Substitutions in a minibinder against a CRM domain-containing protein

The target is a CRM domain-containing protein: MSLSKKQVKFLKKKSHTVDPIFQIGKQGITDQILAELHDAIEKRELIKVSVLQNSAMTNKEIATFIEDNSDIKVIDSIGRVLVLYKSSSYENNRLISDKVRGVD

The starting binder: MSAEERKAELFRQARKLLLGIPGLSNEKFDAAFRKMKKIINDPKLSDEEKVAKMKEIVKKIKAAQ

Predicted starting complex, target first:
């Protein structure tokens, strides 16, 4: 299921107040980090990840890995920060995705 | 365990503590995480003191809910 351009714009605006809570270092993104991202995004729906200067992977490579190996969407890449979105599988956590559904 | 590895583990613990609080808004999460980052980076605190202070932050948040 894809996000409309208006929905992406809404999420980008919402993300301005979100601080990164994950850092991707010299080992790049791993299956373990992806599992932790998935657990976190199920609760928060919208999170930021910092890609440290010493990362073996570029932003684009990390974004591709995330989207190829999960249902998480990369909605923005700004500098060394990736903005990630997923509608939570748990209704009580859908604070952001409920609003996204109202954006057409 | 190196100092950098201990710090990384403390950041992971901080993240897990806050994610474990039901219904915490993104704004309150981010504010609390910033406080925890300052604690983790404080050279005057032992690792045990850092964990205790982070848990006190969680206790106060839960009490305020």
């Amino acid at each position: 299921m894809s996000l409309s351009k208006k929905q992406v714009k809404f999420l980008k605006k919402k993300s301005h107040t979100v601080d990164p809570i994950f850092q991707i270092g010299k080992q790049g993104i791993t299956d373990q980090i992806l599992a932790e991202l998935h657990d976190a995004i199920e609760k928060r729906e919208l999170i930021k990840v910092s890609v440290l200067q010493n990362s073996a992977m570029t932003n684009k490579e990390i974004a591709t890995f995330i989207e190829d190996n999960s249902d998480i969407k990369v909605i923005d890449s700004i500098g060394r920060v990736l903005v990630l979105y997923k509608s939570s599988s748990y209704e009580n956590n859908r604070l952001i995705s409920d609003k996204v559904r109202g954006v057409d | 365990m190196s100092a950098e590895e201990r710090k990384a583990e403390l950041f992971r613990q901080a993240r897990k503590l806050l994610l474990g609080i039901p219904g915490l808004s993104n704004e309150k999460f981010d504010a609390a995480f910033r406080k925890m980052k300052k604690i983790i980076n404080d050279p005057k605190l032992s690792d045990e003191e850092k964990v205790a202070k982070m848990k006190e932050i969680v206790k106060k948040i839960k009490a305020a809910q």

All structures and effects on binding described here come from computation, not from measurement.

Problem: How does F29I, in the binder's second helix, compare with the starting design?

Solution: It scores below the start, which remains the current lead. F29 rests against target I21 and R44, whereas the isoleucine design cannot be placed reliably. Isoleucine is also hydrophobic, so the size or flat shape of the ring probably matters.

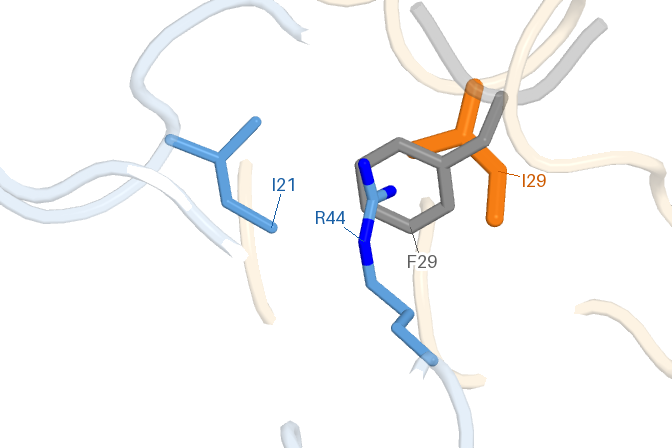
F29I, with the old side chain in gray, the new one in orange and target I21 and R44 in blue. Only one of the repeated predictions is pictured each time, with dashes for its possible hydrogen bonds; the discussion ignores those that don't recur across predictions.

Problem: What does F29P do at the same position?

Solution: This design scores far below the current lead, and its position on the target is uncertain. Proline removes the ring that meets target I21 and R44. It also lacks a backbone amide hydrogen, so it may disturb the helix.

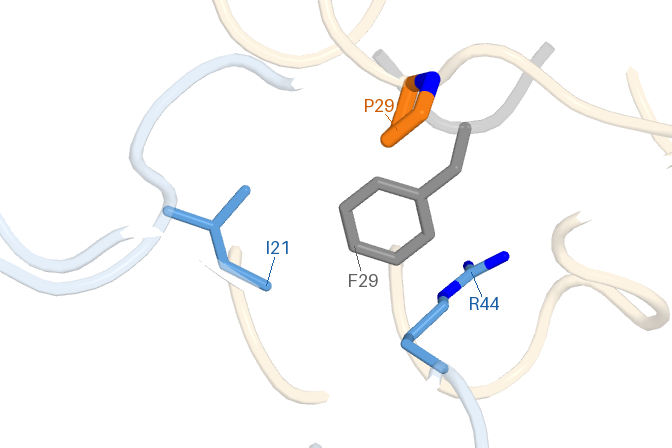
F29P beside target I21 and R44.

Problem: How does L19F, in the binder's first helix, fare?

Solution: It scores above the current lead and is carried forward. L19 lies against target A40 and R44, with a backbone hydrogen bond to K43. F19 lacks that bond but packs against all three, and target I21 too. The larger ring likely covers more of this patch, where lysine and arginine offer nonpolar stems.

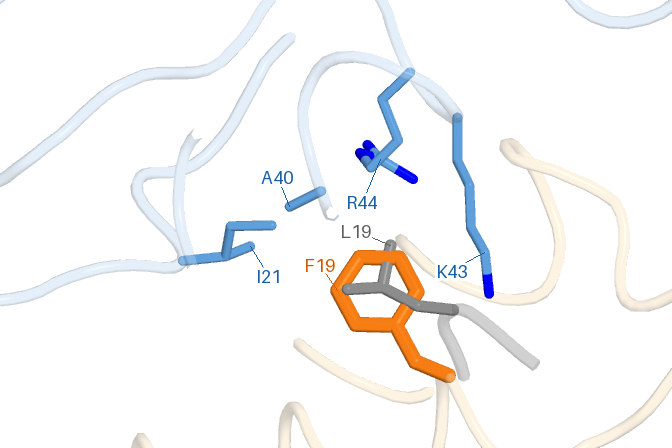
L19F among target I21, A40, K43 and R44.

Problem: With F19 in place, what follows from N26F in the second helix?

Solution: The design falls far below the current lead. N26 touches target R44 and hydrogen-bonds to it, and with phenylalanine no dependable binding arrangement emerges. Losing the polar amide may be the cost in this particular sequence.

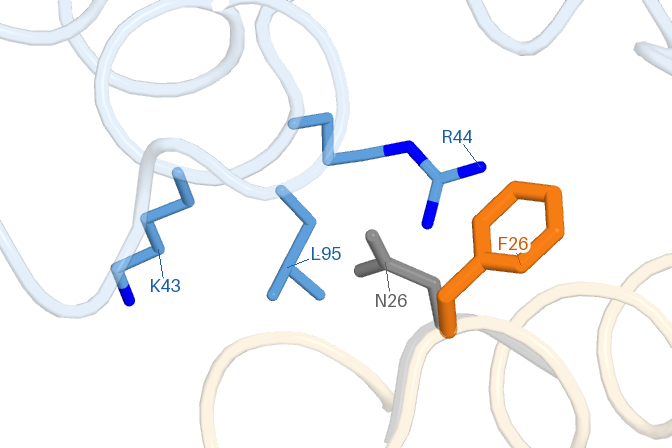
N26F with target K43, R44 and L95.

Problem: Where does E4D, early in the first helix, leave the design?

Solution: It scores about level with the current lead and is not kept. E4 rests on target L52, while the shorter aspartate only grazes target N54. The charge is preserved, and the L52 contact seems to count for little.

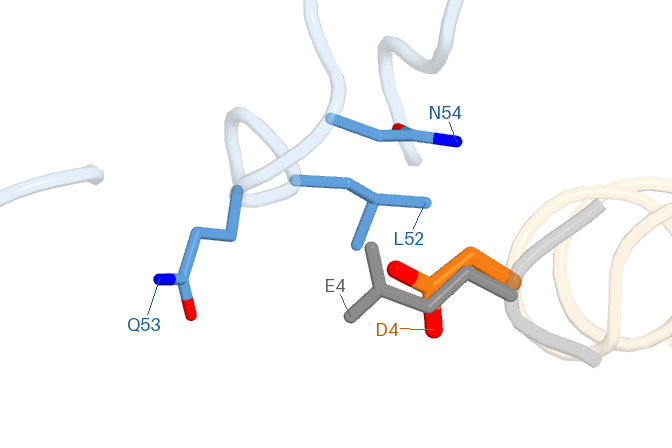
E4D near target L52, Q53 and N54.

Problem: What is the effect of D30G in the second helix?

Solution: It scores far below the current lead. D30 forms a salt bridge with target R44, and the glycine design finds no convincing placement. Glycine both removes the charge and makes a helix more flexible, and either could contribute.

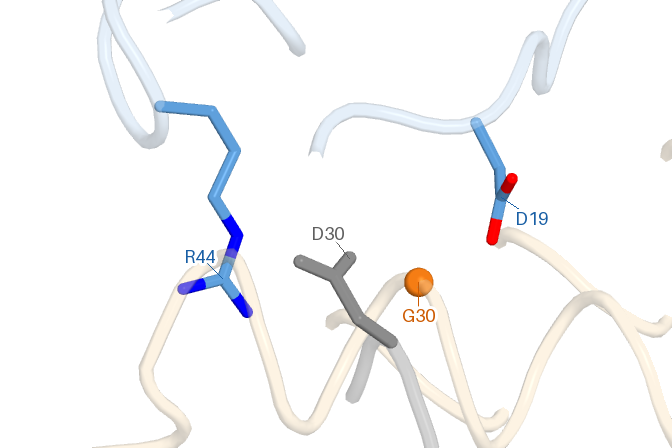
D30G with target D19 and R44.

Problem: How does the binder respond to N26L?

Solution: The result is far below the current lead, with no trustworthy model of the complex. Like phenylalanine, leucine has no side-chain group to replace the asparagine's hydrogen bond to target R44. A hydrophobic residue here, with nothing else changed, appears to be a poor trade.

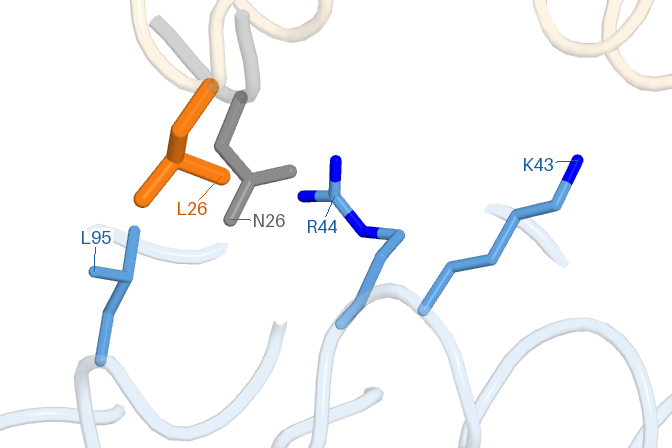
N26L beside target K43, R44 and L95.

Problem: What happens with F11H/R15V/R34H, spanning the first two helices?

Solution: The combination scores below the current lead. H11 touches target Q23 as F11 does. V15 still meets target I21 and F22, but lacks the arginine's salt bridge to E36 and hydrogen bond to the I21 backbone. H34 gives up the salt bridge to target D19. Binder F19 and F29 also lose target I21, although binder R12 gains target F22. The lost polar contacts are a plausible cause, but the blame cannot be divided from this design alone.

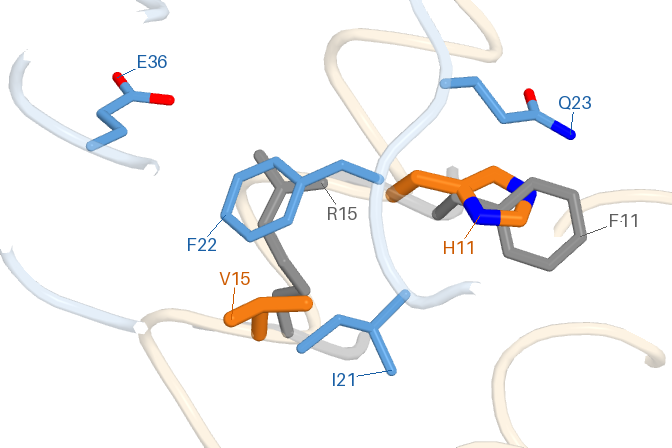
R15V and F11H with target I21, F22, Q23 and E36.

Problem: How does R15L, in the first helix, do by itself?

Solution: It scores below the current lead. Leucine keeps the packing against target I21 and F22 but loses the backbone hydrogen bond and the salt bridge to target E36. Again binder F19 and F29 leave target I21 while binder R12 picks up target F22. This suggests that position 15 needs arginine's charged tip as well as its nonpolar stem.

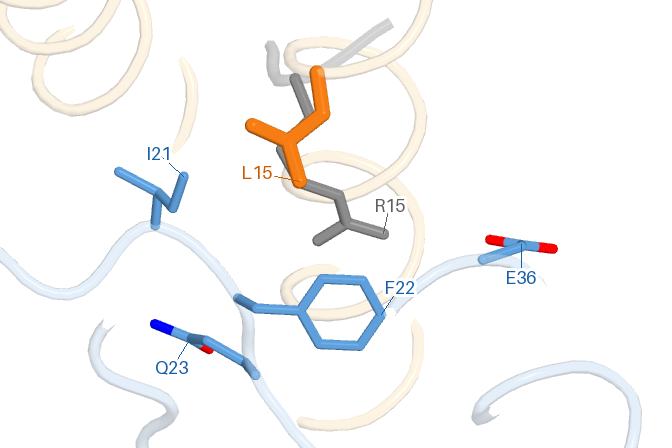
R15L with target I21, F22, Q23 and E36.

Problem: What comes of M1P/F19L/F29R, which alters the binder's N-terminus and first two helices?

Solution: The design scores far below the current lead and has no well-defined bound position. M1 has no lasting target contact, but F19 and F29 both pack against target I21 and R44. Removing both rings and putting a positive charge near R44 probably hurts, though the effects are not separated.

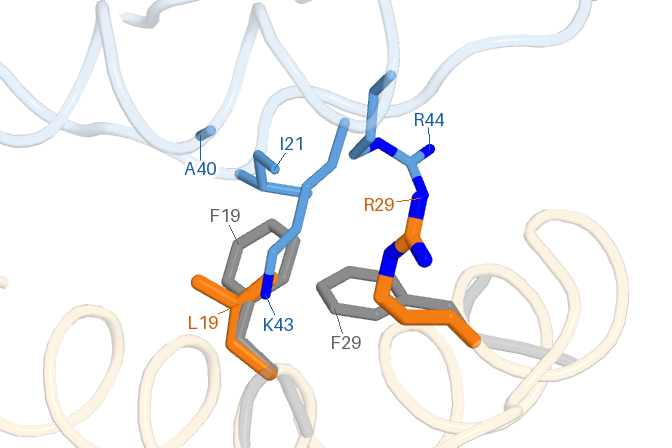
F19L and F29R among target I21, A40, K43 and R44.

Problem: How does R34K/K37N/A52K, in the second and third helices, compare?

Solution: It roughly ties with the current lead, which stays. K34 preserves the salt bridge to target D19, N37 loses a glancing touch on that residue, and binder position 52 makes no steady contact either way. Binder E5 gains a hydrogen bond to target N54, while binder R12 loses its salt bridge to target E36. These shifts may be minor or may cancel.

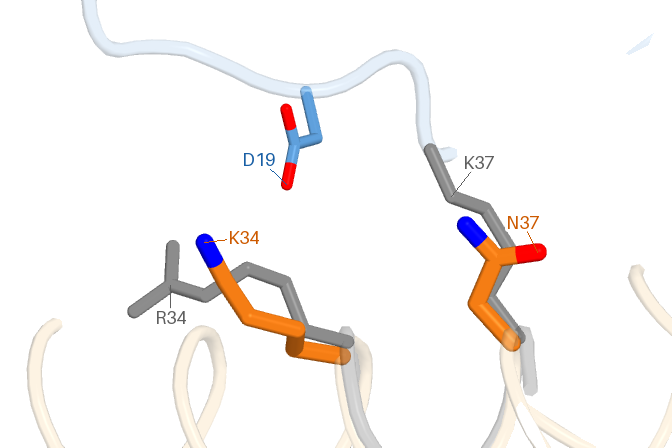
R34K and K37N near target D19.

Problem: What does the charge reversal E4R do in the first helix?

Solution: The design scores about the same as the current lead and is set aside. R4 trades packing on target L52 for packing on target K26, bringing positive charges together. Binder D30 gains contact with target D19 and a hydrogen bond to its backbone, again with like charges close. Repulsion may offset the new contacts.

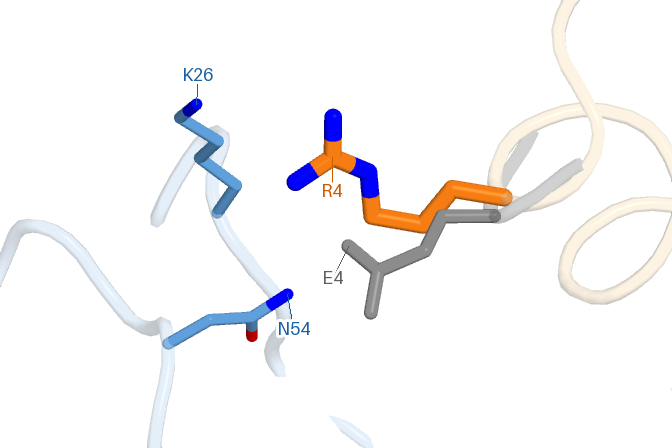
E4R with target K26 and N54.

Problem: How does K7H, also in the first helix, fare?

Solution: It scores above the current lead and is kept alongside L19F. K7 has no stable partner, whereas H7 hydrogen-bonds to target Q23. The compact histidine ring may hold a polar atom in place better than flexible lysine does. Binder E4 also gains packing on target N54, binder F11 reaches target I21, and the salt bridge to target D19 passes from binder R34 to K37.

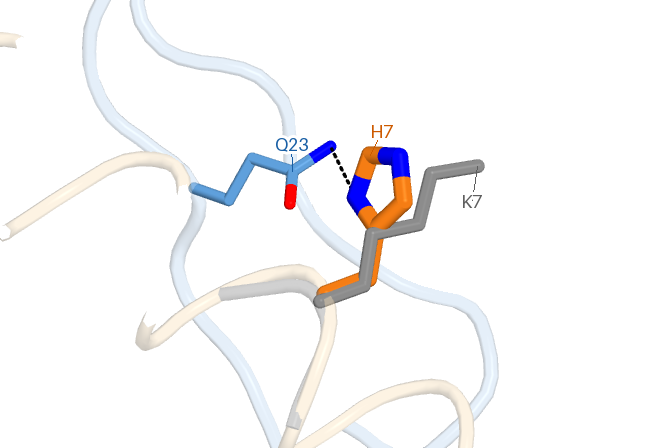
K7H beside target Q23.

Problem: What does N26F do now that the binder carries H7?

Solution: It lands far below the current lead. The asparagine that hydrogen-bonds to target R44 is gone, and the complex again cannot be modelled with confidence. H7 evidently does not make up for the exchange.

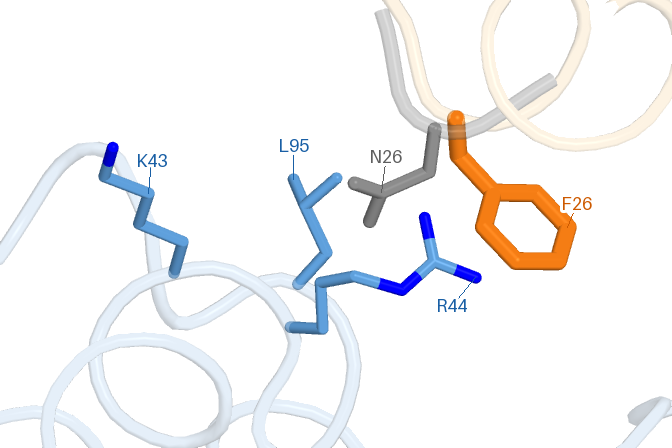
N26F near target K43, R44 and L95.

Problem: What is the outcome of E4D/N26F/K28G, across the first two helices?

Solution: This design scores above the current lead, and all three substitutions are carried forward. F26 now nestles against target K14, V18, R44, L95 and I96, with a backbone hydrogen bond to R44. D4 hydrogen-bonds to target N54, whose backbone E4 had bound, and position 28 has no steady contact before or after. Among other shifts, binder E27 gains a salt bridge to target K14 and binder D30 a hydrogen bond to the target D19 backbone, while binder F19 loses target I21 and binder K37 its salt bridge.

Since N26F alone scores far lower, the ring's fit appears to depend on its companions. Glycine might let the second helix adjust, but K28G is never tested alone, so no single substitution earns the credit.

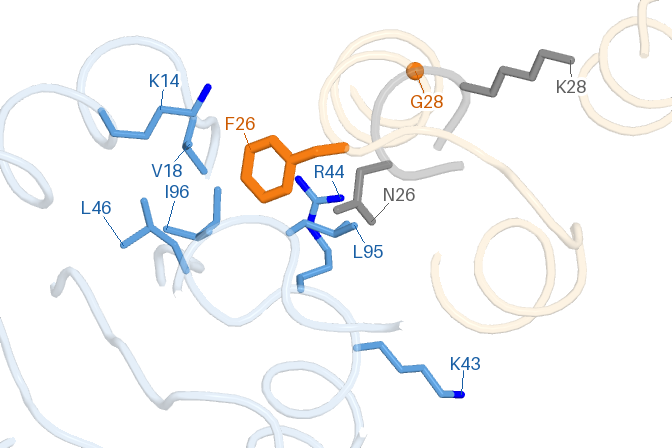
N26F and K28G with target K14, V18, R44, L95 and I96.

Problem: How does R12K, in the first helix, affect the design?

Solution: It scores far below the current lead. R12 packs against target E36 and forms a salt bridge with it, while the lysine design has no reliable placement. Arginine's reach and broad tip may matter beyond its charge. However, R34K/K37N/A52K loses this bridge at no evident cost, so the bridge alone does not explain the drop.

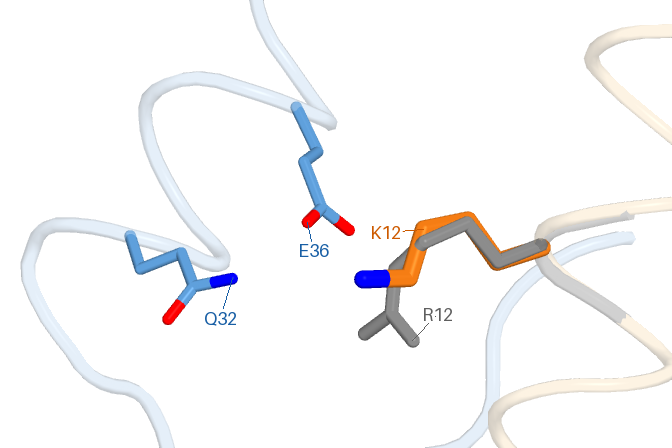
R12K beside target Q32 and E36.

Problem: What does D4L do near the start of the binder?

Solution: The design drops far below the current lead, and how it would sit on the target is unclear. Leucine cannot make the aspartate's hydrogen bond to target N54. Glutamate, aspartate and arginine score alike in an earlier sequence, so the position may need a polar residue more than a particular charge.

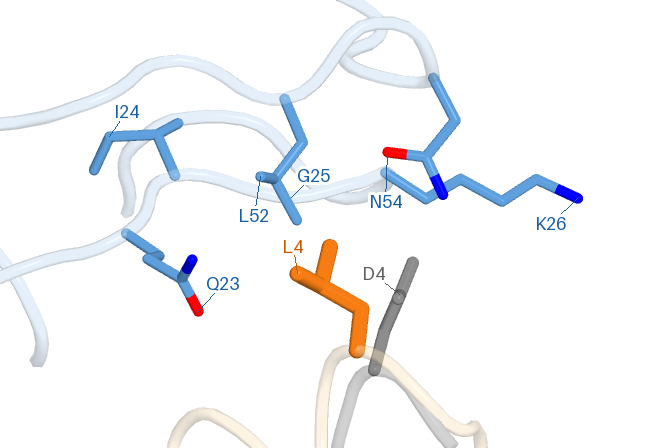
D4L with target Q23, K26, L52 and N54.

Problem: Where does H7K, restoring the binder's original residue, place the design?

Solution: It places it far below the current lead. The histidine that hydrogen-bonds to target Q23 is removed, and no clear bound arrangement remains. This agrees with the gain from K7H, although earlier leads dock with lysine here, so reliance on histidine seems to vary with the surrounding sequence.

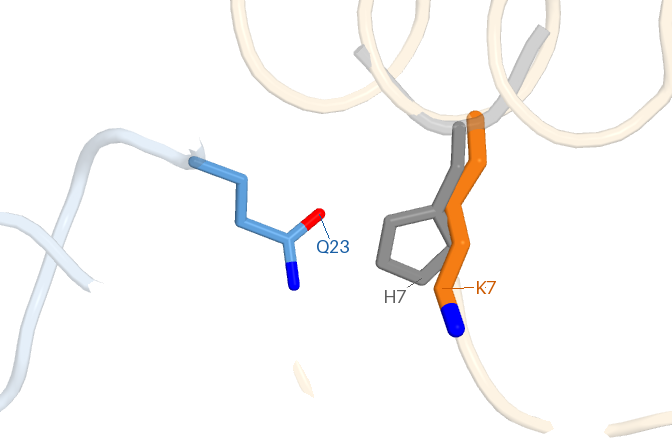
H7K next to target Q23.

Problem: How does F29L, in the second helix, turn out?

Solution: It scores far below the current lead. Leucine still touches target R44 but no longer reaches target I21. Hydrogen bonds from binder H7 to target Q23 and from binder K37 to the target P20 backbone also disappear, suggesting that the ring helps seat the whole binder.

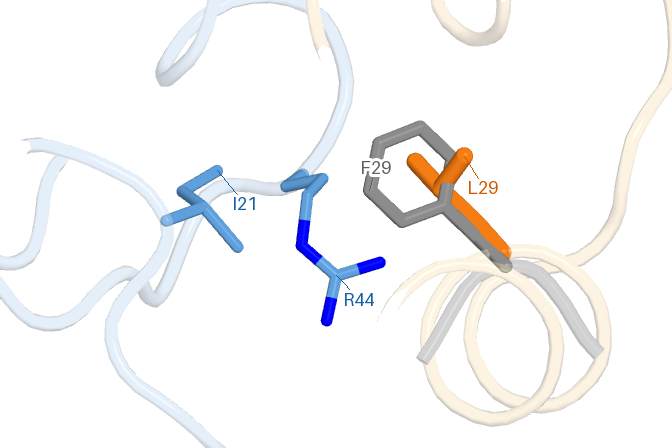
F29L with target I21 and R44.

The best design overall carries E4D/K7H/L19F/N26F/K28G and scores far above the start, with a confidently predicted interface: MSADERHAELFRQARKLLFGIPGLSFEGFDAAFRKMKKIINDPKLSDEEKVAKMKEIVKKIKAAQ

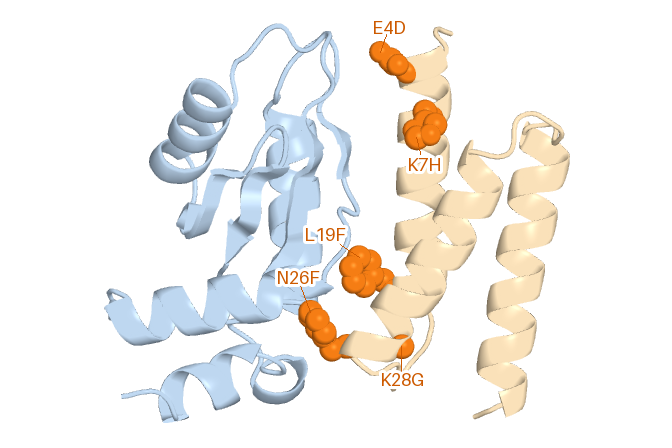
The final complex, with the target in pale blue, the binder in pale orange and side chains that differ from the start as orange spheres.

The predictions favor a binder that lays aromatic rings around target I21 and R44. Binder F29 touches both, F19 covers target A40, K43 and R44, and binder F11 and F33 add packing on I21. Phenylalanine at binder position 26 extends this surface to target V18, L95 and I96, but is favored only in the design that also carries E4D/K28G. Otherwise asparagine scores far higher.

Around these rings, the predictions favor specific polar partners: arginines at binder positions 12 and 15 for target E36, histidine at 7 for target Q23, a polar residue at 4 near target N54, and aspartate at 30 near target R44 and the D19 backbone. Arginine or lysine at binder position 34 can pair with target D19. Predicted binding suffers when binder F29 becomes aliphatic or proline, when R15 or D4 becomes leucine, when D30 becomes glycine, or when lysine stands in for R12 or H7.